The target, a YlxR domain-containing protein from unclassified Chloroflexota: MAKHIPQRTCIACRTARAKRELVRVVRTDVNHIQADATGKKAGRGAYLCRQRECWEEVLSSRGRLEHALKLQAPLDPQDLVRLREFAATLPPRPIETAVRQNKTE

The starting design, a 71-residue minibinder: SEADEIRRLAEAAKKLPSSKLDDIAERMSKEAAKYNDRLKEILNDASDIIAQNMGDREKYIRELDYLMEEL

A model of the two together, with the target as the first chain:
């Protein structure tokens, strides 16, 4: 009855979500990193939420994406530019209702 | 067959010690390039599943079993 829903974990916020709610980032066989919205690019993959903040956190932090994808060289500046351009197309993180706004510490 | 090749890689991964899991994930990711789009996605998923769950053997085995049903 219940159908299996594939889940992946965002490398930025570490939230597990249905795979289709995340964007795959791939390291190709020529050691380049790019967004892979369809999952049809061969290579090592990591996942990030469709939320701009997750991308900004990872892309501003050297080493995290490189480690997750086992990159053997520094991230190519052109790849970084393209990844930042992709991230700019993403919506901001949903705003949670502040359940503790009158008691927040 | 190509599906049999992918199934054999998945079976091998289920039997490997944790120290070898990154190697087989890397192999899957490189070999994905030689398959059609559907099988490439499956092999990419297999590699991703292993790499992201290397510390949770029951989980990646379960996910691999579900994935192989798509073959």
């Amino acid at each position: 009855m219940a159908k299996h829903i594939p889940q992946r974990t965002c490398i930025a916020c570490r939230t597990a979500r249905a795979k289709r709610e995340l964007v795959r980032v791939v390291r190709t066989d020529v050691n380049h990193i790019q967004a892979d919205a369809t999952g049809k690019k061969a290579g090592r993959g990591a996942y990030l939420c469709r939320q701009r903040e997750c991308w900004e956190e990872v892309l501003s932090s050297r080493g995290r994406l490189e480690h997750a994808l086992k990159l053997q060289a520094p991230l190519d500046p052109q790849d970084l530019v393209r990844l930042r351009e992709f991230a700019a197309t993403l919506p901001p993180r949903p705003i949670e209702t502040a359940v503790r706004q009158n008691k927040t510490e | 067959s190509e599906a049999d090749e992918i199934r054999r890689l998945a079976e091998a991964a289920k039997k490997l010690p944790s120290s070898k899991l990154d190697d087989i994930a890397e192999r899957m990711s490189k070999e994905a390039a030689k398959y059609n789009d559907r099988l490439k996605e499956i092999l990419n998923d297999a590699s991703d599943i292993i790499a992201q769950n290397m510390g949770d053997r029951e989980k990646y085995i379960r996910e691999l079993d579900y994935l192989m049903e798509e073959l």

The site was rich in basic side chains, with target R8, R24, R27 and R44 on strands, K19 on a helix, and a loop spanning T38 to G43. The binder met it with helices 2, 3 and 4. All structures and outcomes were computed, with each mutation's effect inferred from a predicted complex rather than measured. Mutants were compared with the baseline, the best design up to that point.

## Mutant 1: D45→N

Binder D45, on helix 3, formed salt bridges with target R8 and K19. Engineered into the starting design, D45→N tightened predicted binding and was carried forward. N45 hydrogen-bonded to target R8, and binder Q52 gained contact with target T9. A neutral amide apparently sufficed here, although the contacts did not explain its advantage.

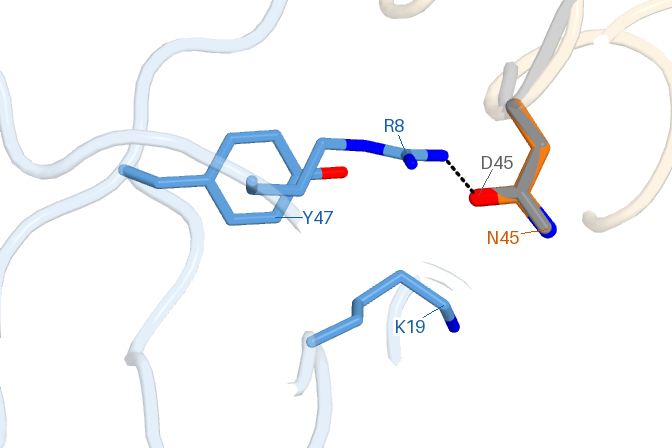
D45→N near target R8, K19 and Y47, with the old side chain gray, the new one orange and target residues blue. Dashes in these pictures mark polar contacts in a single prediction; the text follows the consensus of the predictions, so the two can differ.

## Mutant 2: S47→D

Binder S47, on helix 3, grazed target R44. With S47→D, the binder was predicted to fall far below the baseline. No reliable pose emerged. Despite the nearby arginine, a carboxylate may have been hard to accommodate without shedding its water.

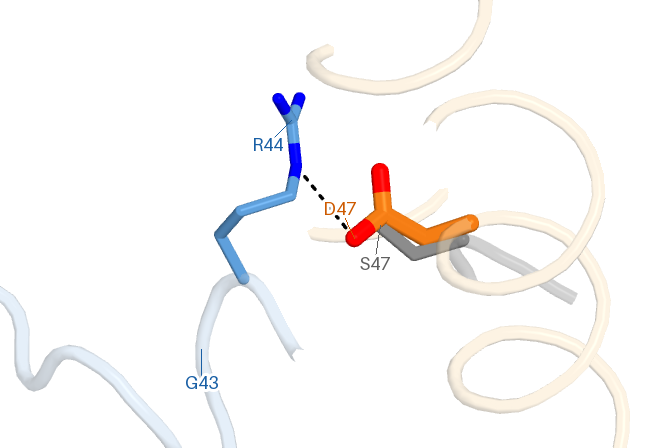
S47→D near target G43 and R44.

## Mutant 3: A33→L, D48→L, Y66→A

Binder A33 brushed target A42, and binder Y66 rested on target H4. Binder D48 paired with target R24 and hydrogen-bonded to target Y47 and the G45 backbone. The modelled hold became much looser, leaving the pose uncertain. Leucine could supply none of D48's polar bonds, a plausible but unisolated cause.

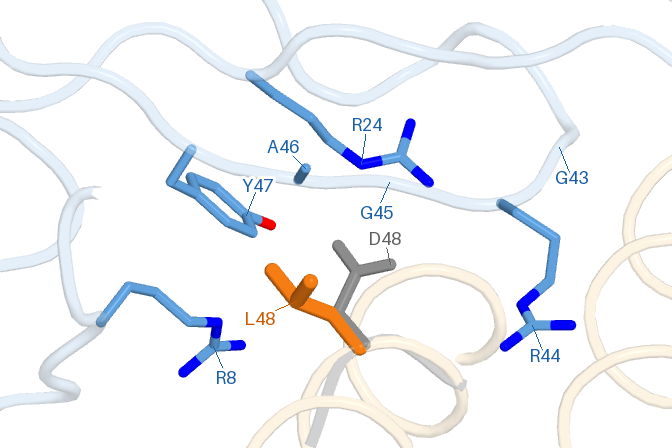
D48→L, laid onto the earlier pose, near target R24, G45 and Y47.

## Mutant 4: D22→P

Binder D22, on helix 2, formed a salt bridge with target R44. The D22→P mutation sharply loosened predicted binding. P22 made no lasting contact, and binder E26 and S29 stopped packing against target R44. Proline removed the charge and may also have distorted the helix.

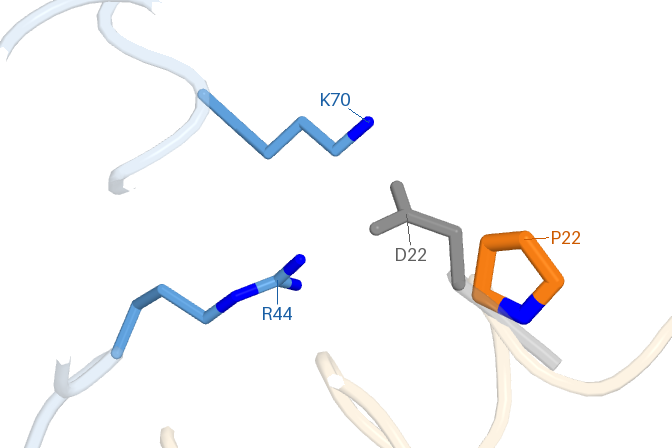
D22→P near target R44 and K70.

## Mutant 5: E26→D, N44→Y, I49→F

Binder E26 bridged target R27 and R44, while binder I49 skimmed target R8. Binder N44 lay against target R24 and hydrogen-bonded to the target's G39 and K41 backbone. This mutant was expected to trail the baseline badly, and it could not be placed confidently. The shorter acid may have fallen short, or either ring may have crowded the interface.

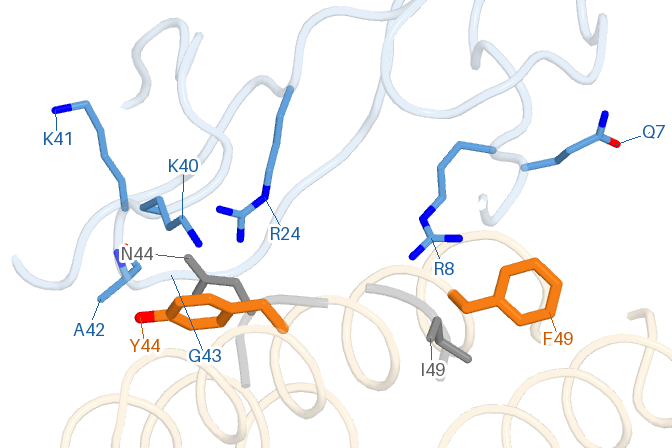
N44→Y and I49→F near target R8, R24 and K41.

## Mutant 6: N44→D, N45→E, S47→D

On helix 3, binder N44 bonded to the target loop's backbone, N45 bonded to target R8, and S47 bordered target R44. The predicted grip was far weaker, with no dependable pose. S47→D had been damaging alone and could account for this. Extra negative charge was evidently no general recipe for this basic site.

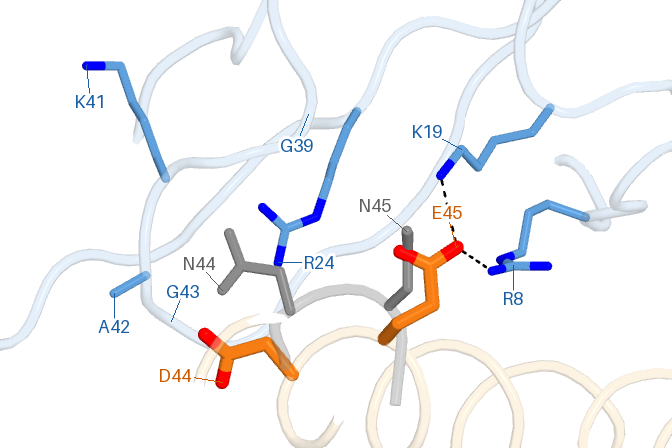
N44→D and N45→E near target R8, K19, G39 and K41.

## Mutant 7: S29→N, N45→S, D48→S

Binder S29, on helix 2, lay against target G43 and R44, sharing a backbone-to-backbone hydrogen bond with G43. Binder N45 engaged target R8, and binder D48 held target R24, G45 and Y47. Together, the mutations greatly loosened modelled binding.

N29 bonded to target R44 but lost the backbone link. S45 still reached target R8, while S48 kept only the bond to target G45. New salt bridges from binder D22 and E41 apparently could not offset these losses.

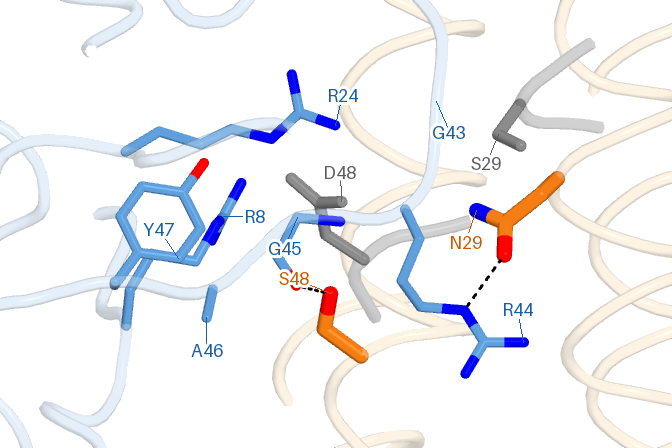
D48→S and S29→N near target R24, G43, R44, G45 and Y47.

## Mutant 8: S29→A

Binder S29 was close enough to target G43 for their backbones to bond. With S29→A, the binder was predicted to outbind the baseline, and the mutation was kept. A29 preserved the contacts, and binder N44 gained a hydrogen bond to the target G43 backbone. Alanine probably suited the tight space while favoring the helix.

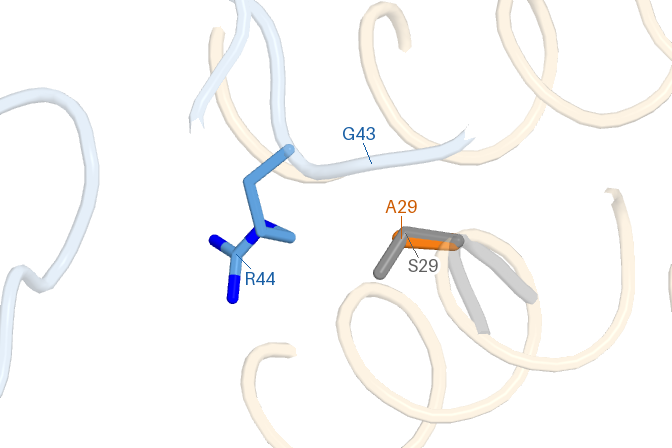
S29→A near target G43 and R44.

## Mutant 9: E26→Q, A29→L, E41→T

Binder E26 paired with target R27 and R44, binder A29 sat against target G43, and binder E41 skirted target K19, T38 and G39. The computed hold was much looser, and the pose was unresolved. Lost charge at 26 and added bulk at 29 were both likely contributors.

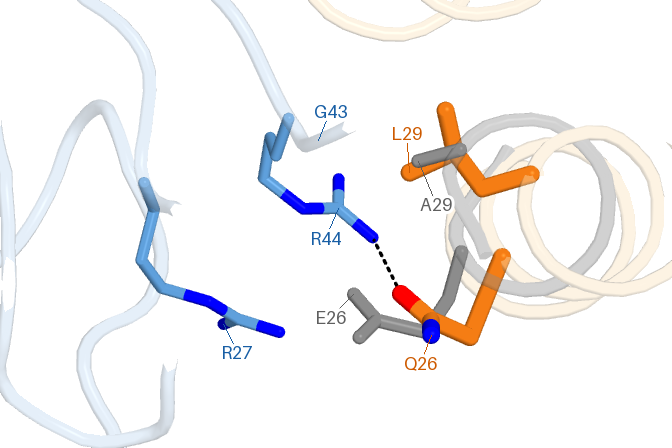
A29→L and E26→Q near target R27, G43 and R44.

## Mutant 10: A25→I, A29→K, S47→H

Binder A25 and S47 lightly touched target R44, and binder A29 bonded to target G43. These mutations substantially loosened predicted binding. H47 packed against target R44, but I25 found no stable partner and K29 only grazed target G43. Binder E26 lost its salt bridge to target R44, suggesting that the larger side chains displaced helix 2.

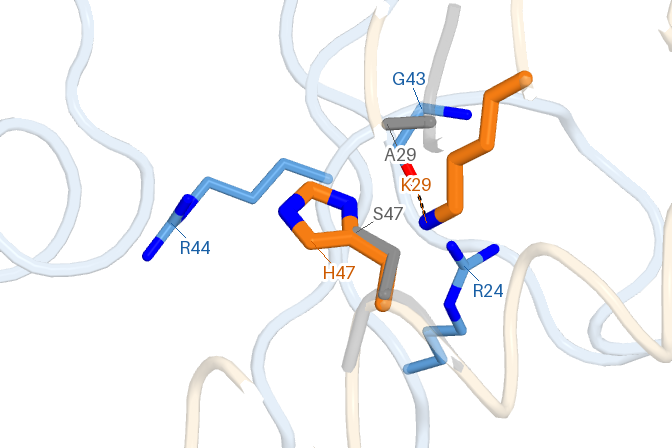
A29→K and S47→H near target R24, G43 and R44.

## Mutant 11: A29→K, D37→E, I49→E

Binder A29 adjoined target G43 and R44, binder D37 leaned on target K40, and binder I49 brushed target R8. The mutant was predicted to underperform the baseline severely, and no credible pose was found. A long cation beside target R44 was a likely liability, though lysine was never tested alone.

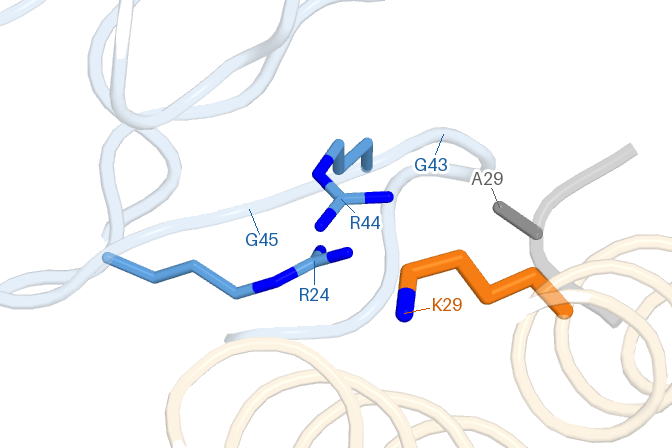
A29→K near target R24, G43, R44 and G45.

## Mutant 12: A29→P

Binder A29 combined close packing with its backbone bond to target G43. With A29→P, the modelled hold became far looser. P29 still touched target G43, but the bond vanished, and binder A32 and K40 lost contacts with the target loop. Proline lacks a backbone NH and probably disturbed the local helix geometry.

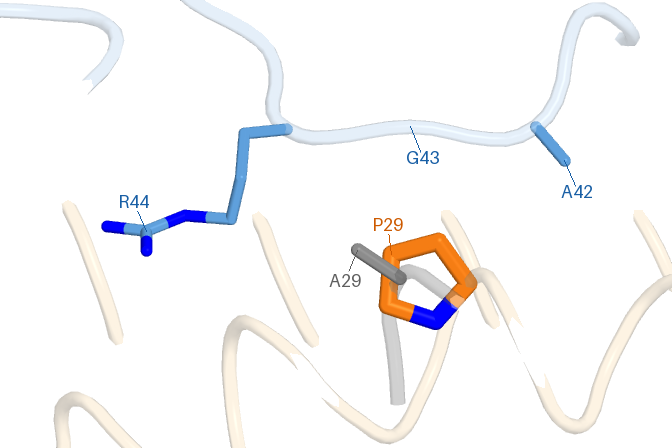
A29→P near target A42, G43 and R44.

## Mutant 13: K20→A, K40→R, A51→V

Binder K20 had no persistent target contact, binder K40 lay against target K40 and A42, and binder A51 grazed target R44. Introduced together, the mutations tightened predicted binding, and all three entered the baseline.

Binder R40 hydrogen-bonded to the target K40 backbone, V51 packed against target R44, and A20 remained uninvolved. Binder E26 and A29 lost packing on target R44, and binder N44 lost its bond to target G43. The new contacts may have outweighed these losses, but no single mutation could be credited.

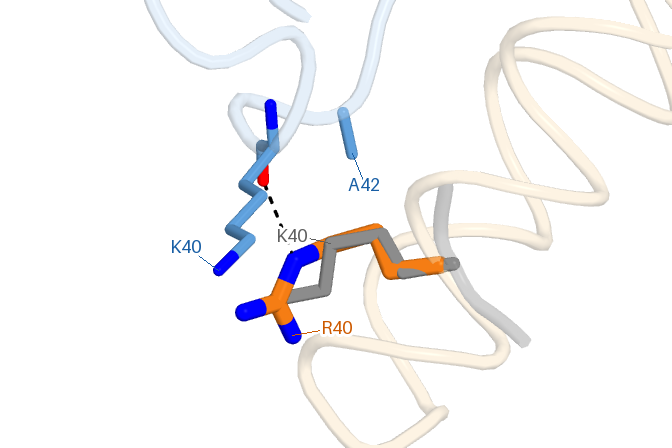
K40→R near target K40 and A42.

## Mutant 14: A29→R

Binder A29 still nestled against target G43, backbone bonded to backbone. With A29→R, the binder was expected to lag far behind the baseline. R29 brought positive charge close to target R27 and R44, and the pose shifted. Helices 3 and 4 gained contacts, but binder E26 lost both salt bridges. Bulk and repulsion probably acted together.

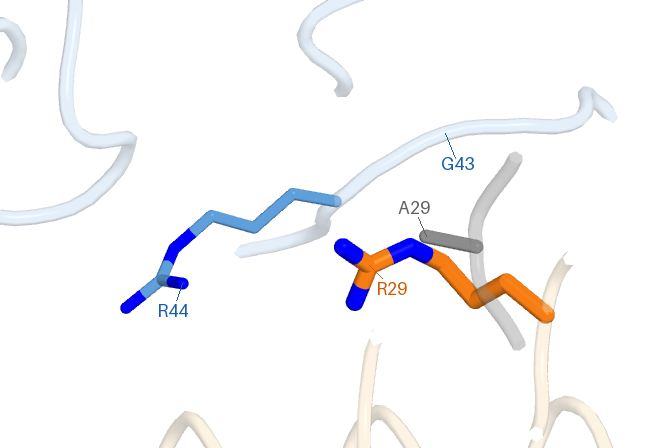
A29→R near target G43 and R44.

## Mutant 15: E41→Y

Binder E41, on helix 3, made glancing contacts with target K19 and T38 to K40. After E41→Y, the predicted hold was about the same, and the baseline stood. Y41 hydrogen-bonded to target K19 and packed against target G39 and K40. The position seemed to have room for a ring, but the added contacts brought no clear benefit.

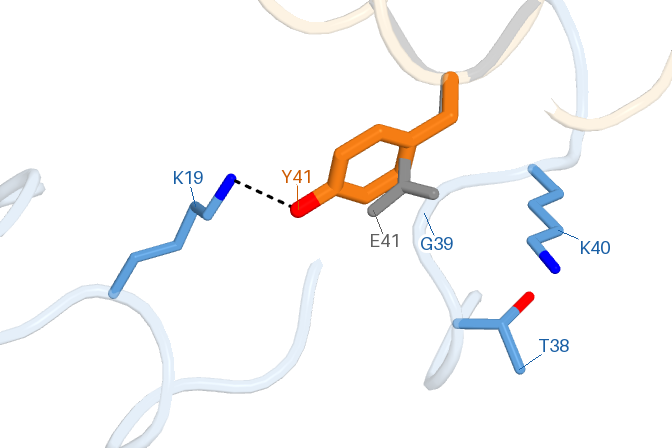
E41→Y near target K19, T38, G39 and K40.

## Mutant 16: D22→F, E26→M, E63→R

Binder D22 paired with target R44 and K70, binder E26 with target R27 and R44, and binder E63 hydrogen-bonded to target H4. The mutations drastically loosened predicted binding, and no pose was trustworthy. Removing three acids and adding an arginine probably undid the charge complementarity.

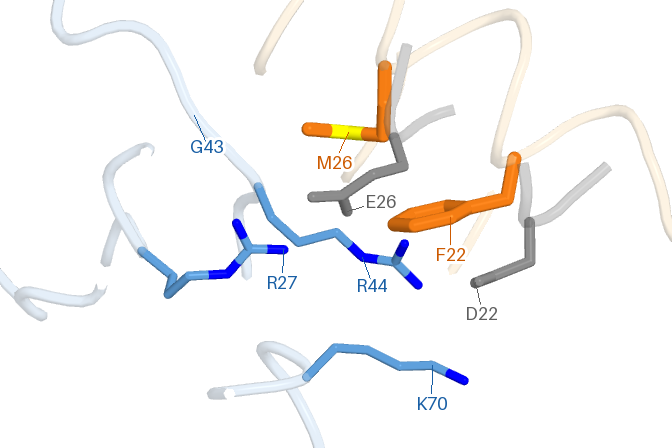
D22→F and E26→M, laid onto the earlier pose, near target R27, R44 and K70.

## Mutant 17: A29→F, V51→E, Y66→F

Binder A29, V51 and Y66 packed against target G43, R44 and H4, respectively. This mutant was predicted to bind far more weakly than the baseline. F66 kept its contact and E51 formed a salt bridge with target R44. However, F29 lost the backbone bond, and binder E26 lost both salt bridges. The ring at 29 probably wedged the surfaces apart.

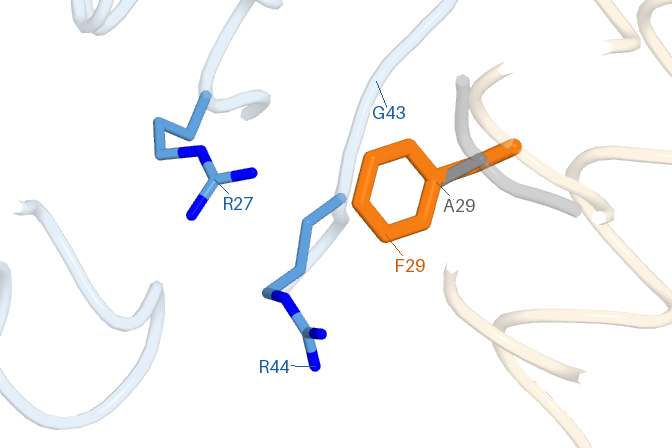
A29→F near target R27, G43 and R44.

## What the predictions favored

Mutant 13 was the best design, with a confidently modelled interface and far better predicted binding than the start. It carried K20→A, S29→A, K40→R, D45→N and A51→V.

Its sequence: SEADEIRRLAEAAKKLPSSALDDIAERMAKEAAKYNDRLREILNNASDIIVQNMGDREKYIRELDYLMEEL

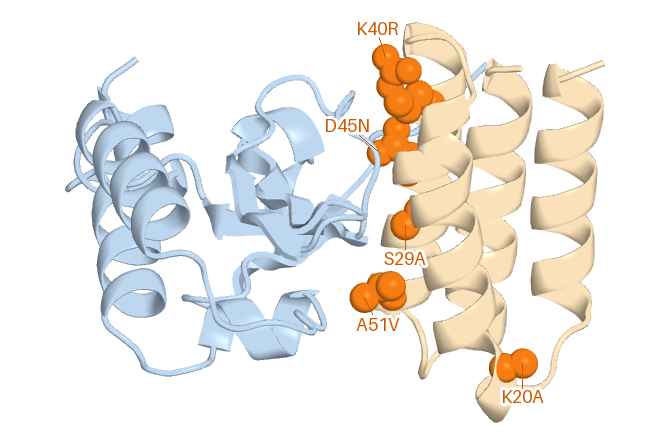
The final complex, with the target pale blue, the binder pale orange and the side chains that differ from the start as orange spheres.

The predictions favored precisely placed acids: binder D22 and E26 facing target R27, R44 and K70, and binder D48 facing target R24 and Y47. Of these, only D22 was changed alone. Binder position 29 needed a very small side chain, preferably alanine, probably so that its backbone could reach target G43.

On helix 3, the favored design used amides at binder N44 for the target loop's backbone and at N45 for target R8 and K19. Binder R40 and V51 added a backbone bond and nonpolar packing, while position 41 tolerated either glutamate or tyrosine. Binder E63 and Y66 met target H4, although their individual value was untested. The changes to avoid were bulk or positive charge at binder position 29, proline at 22 or 29, aspartate at 47, and loss of the anchoring acids.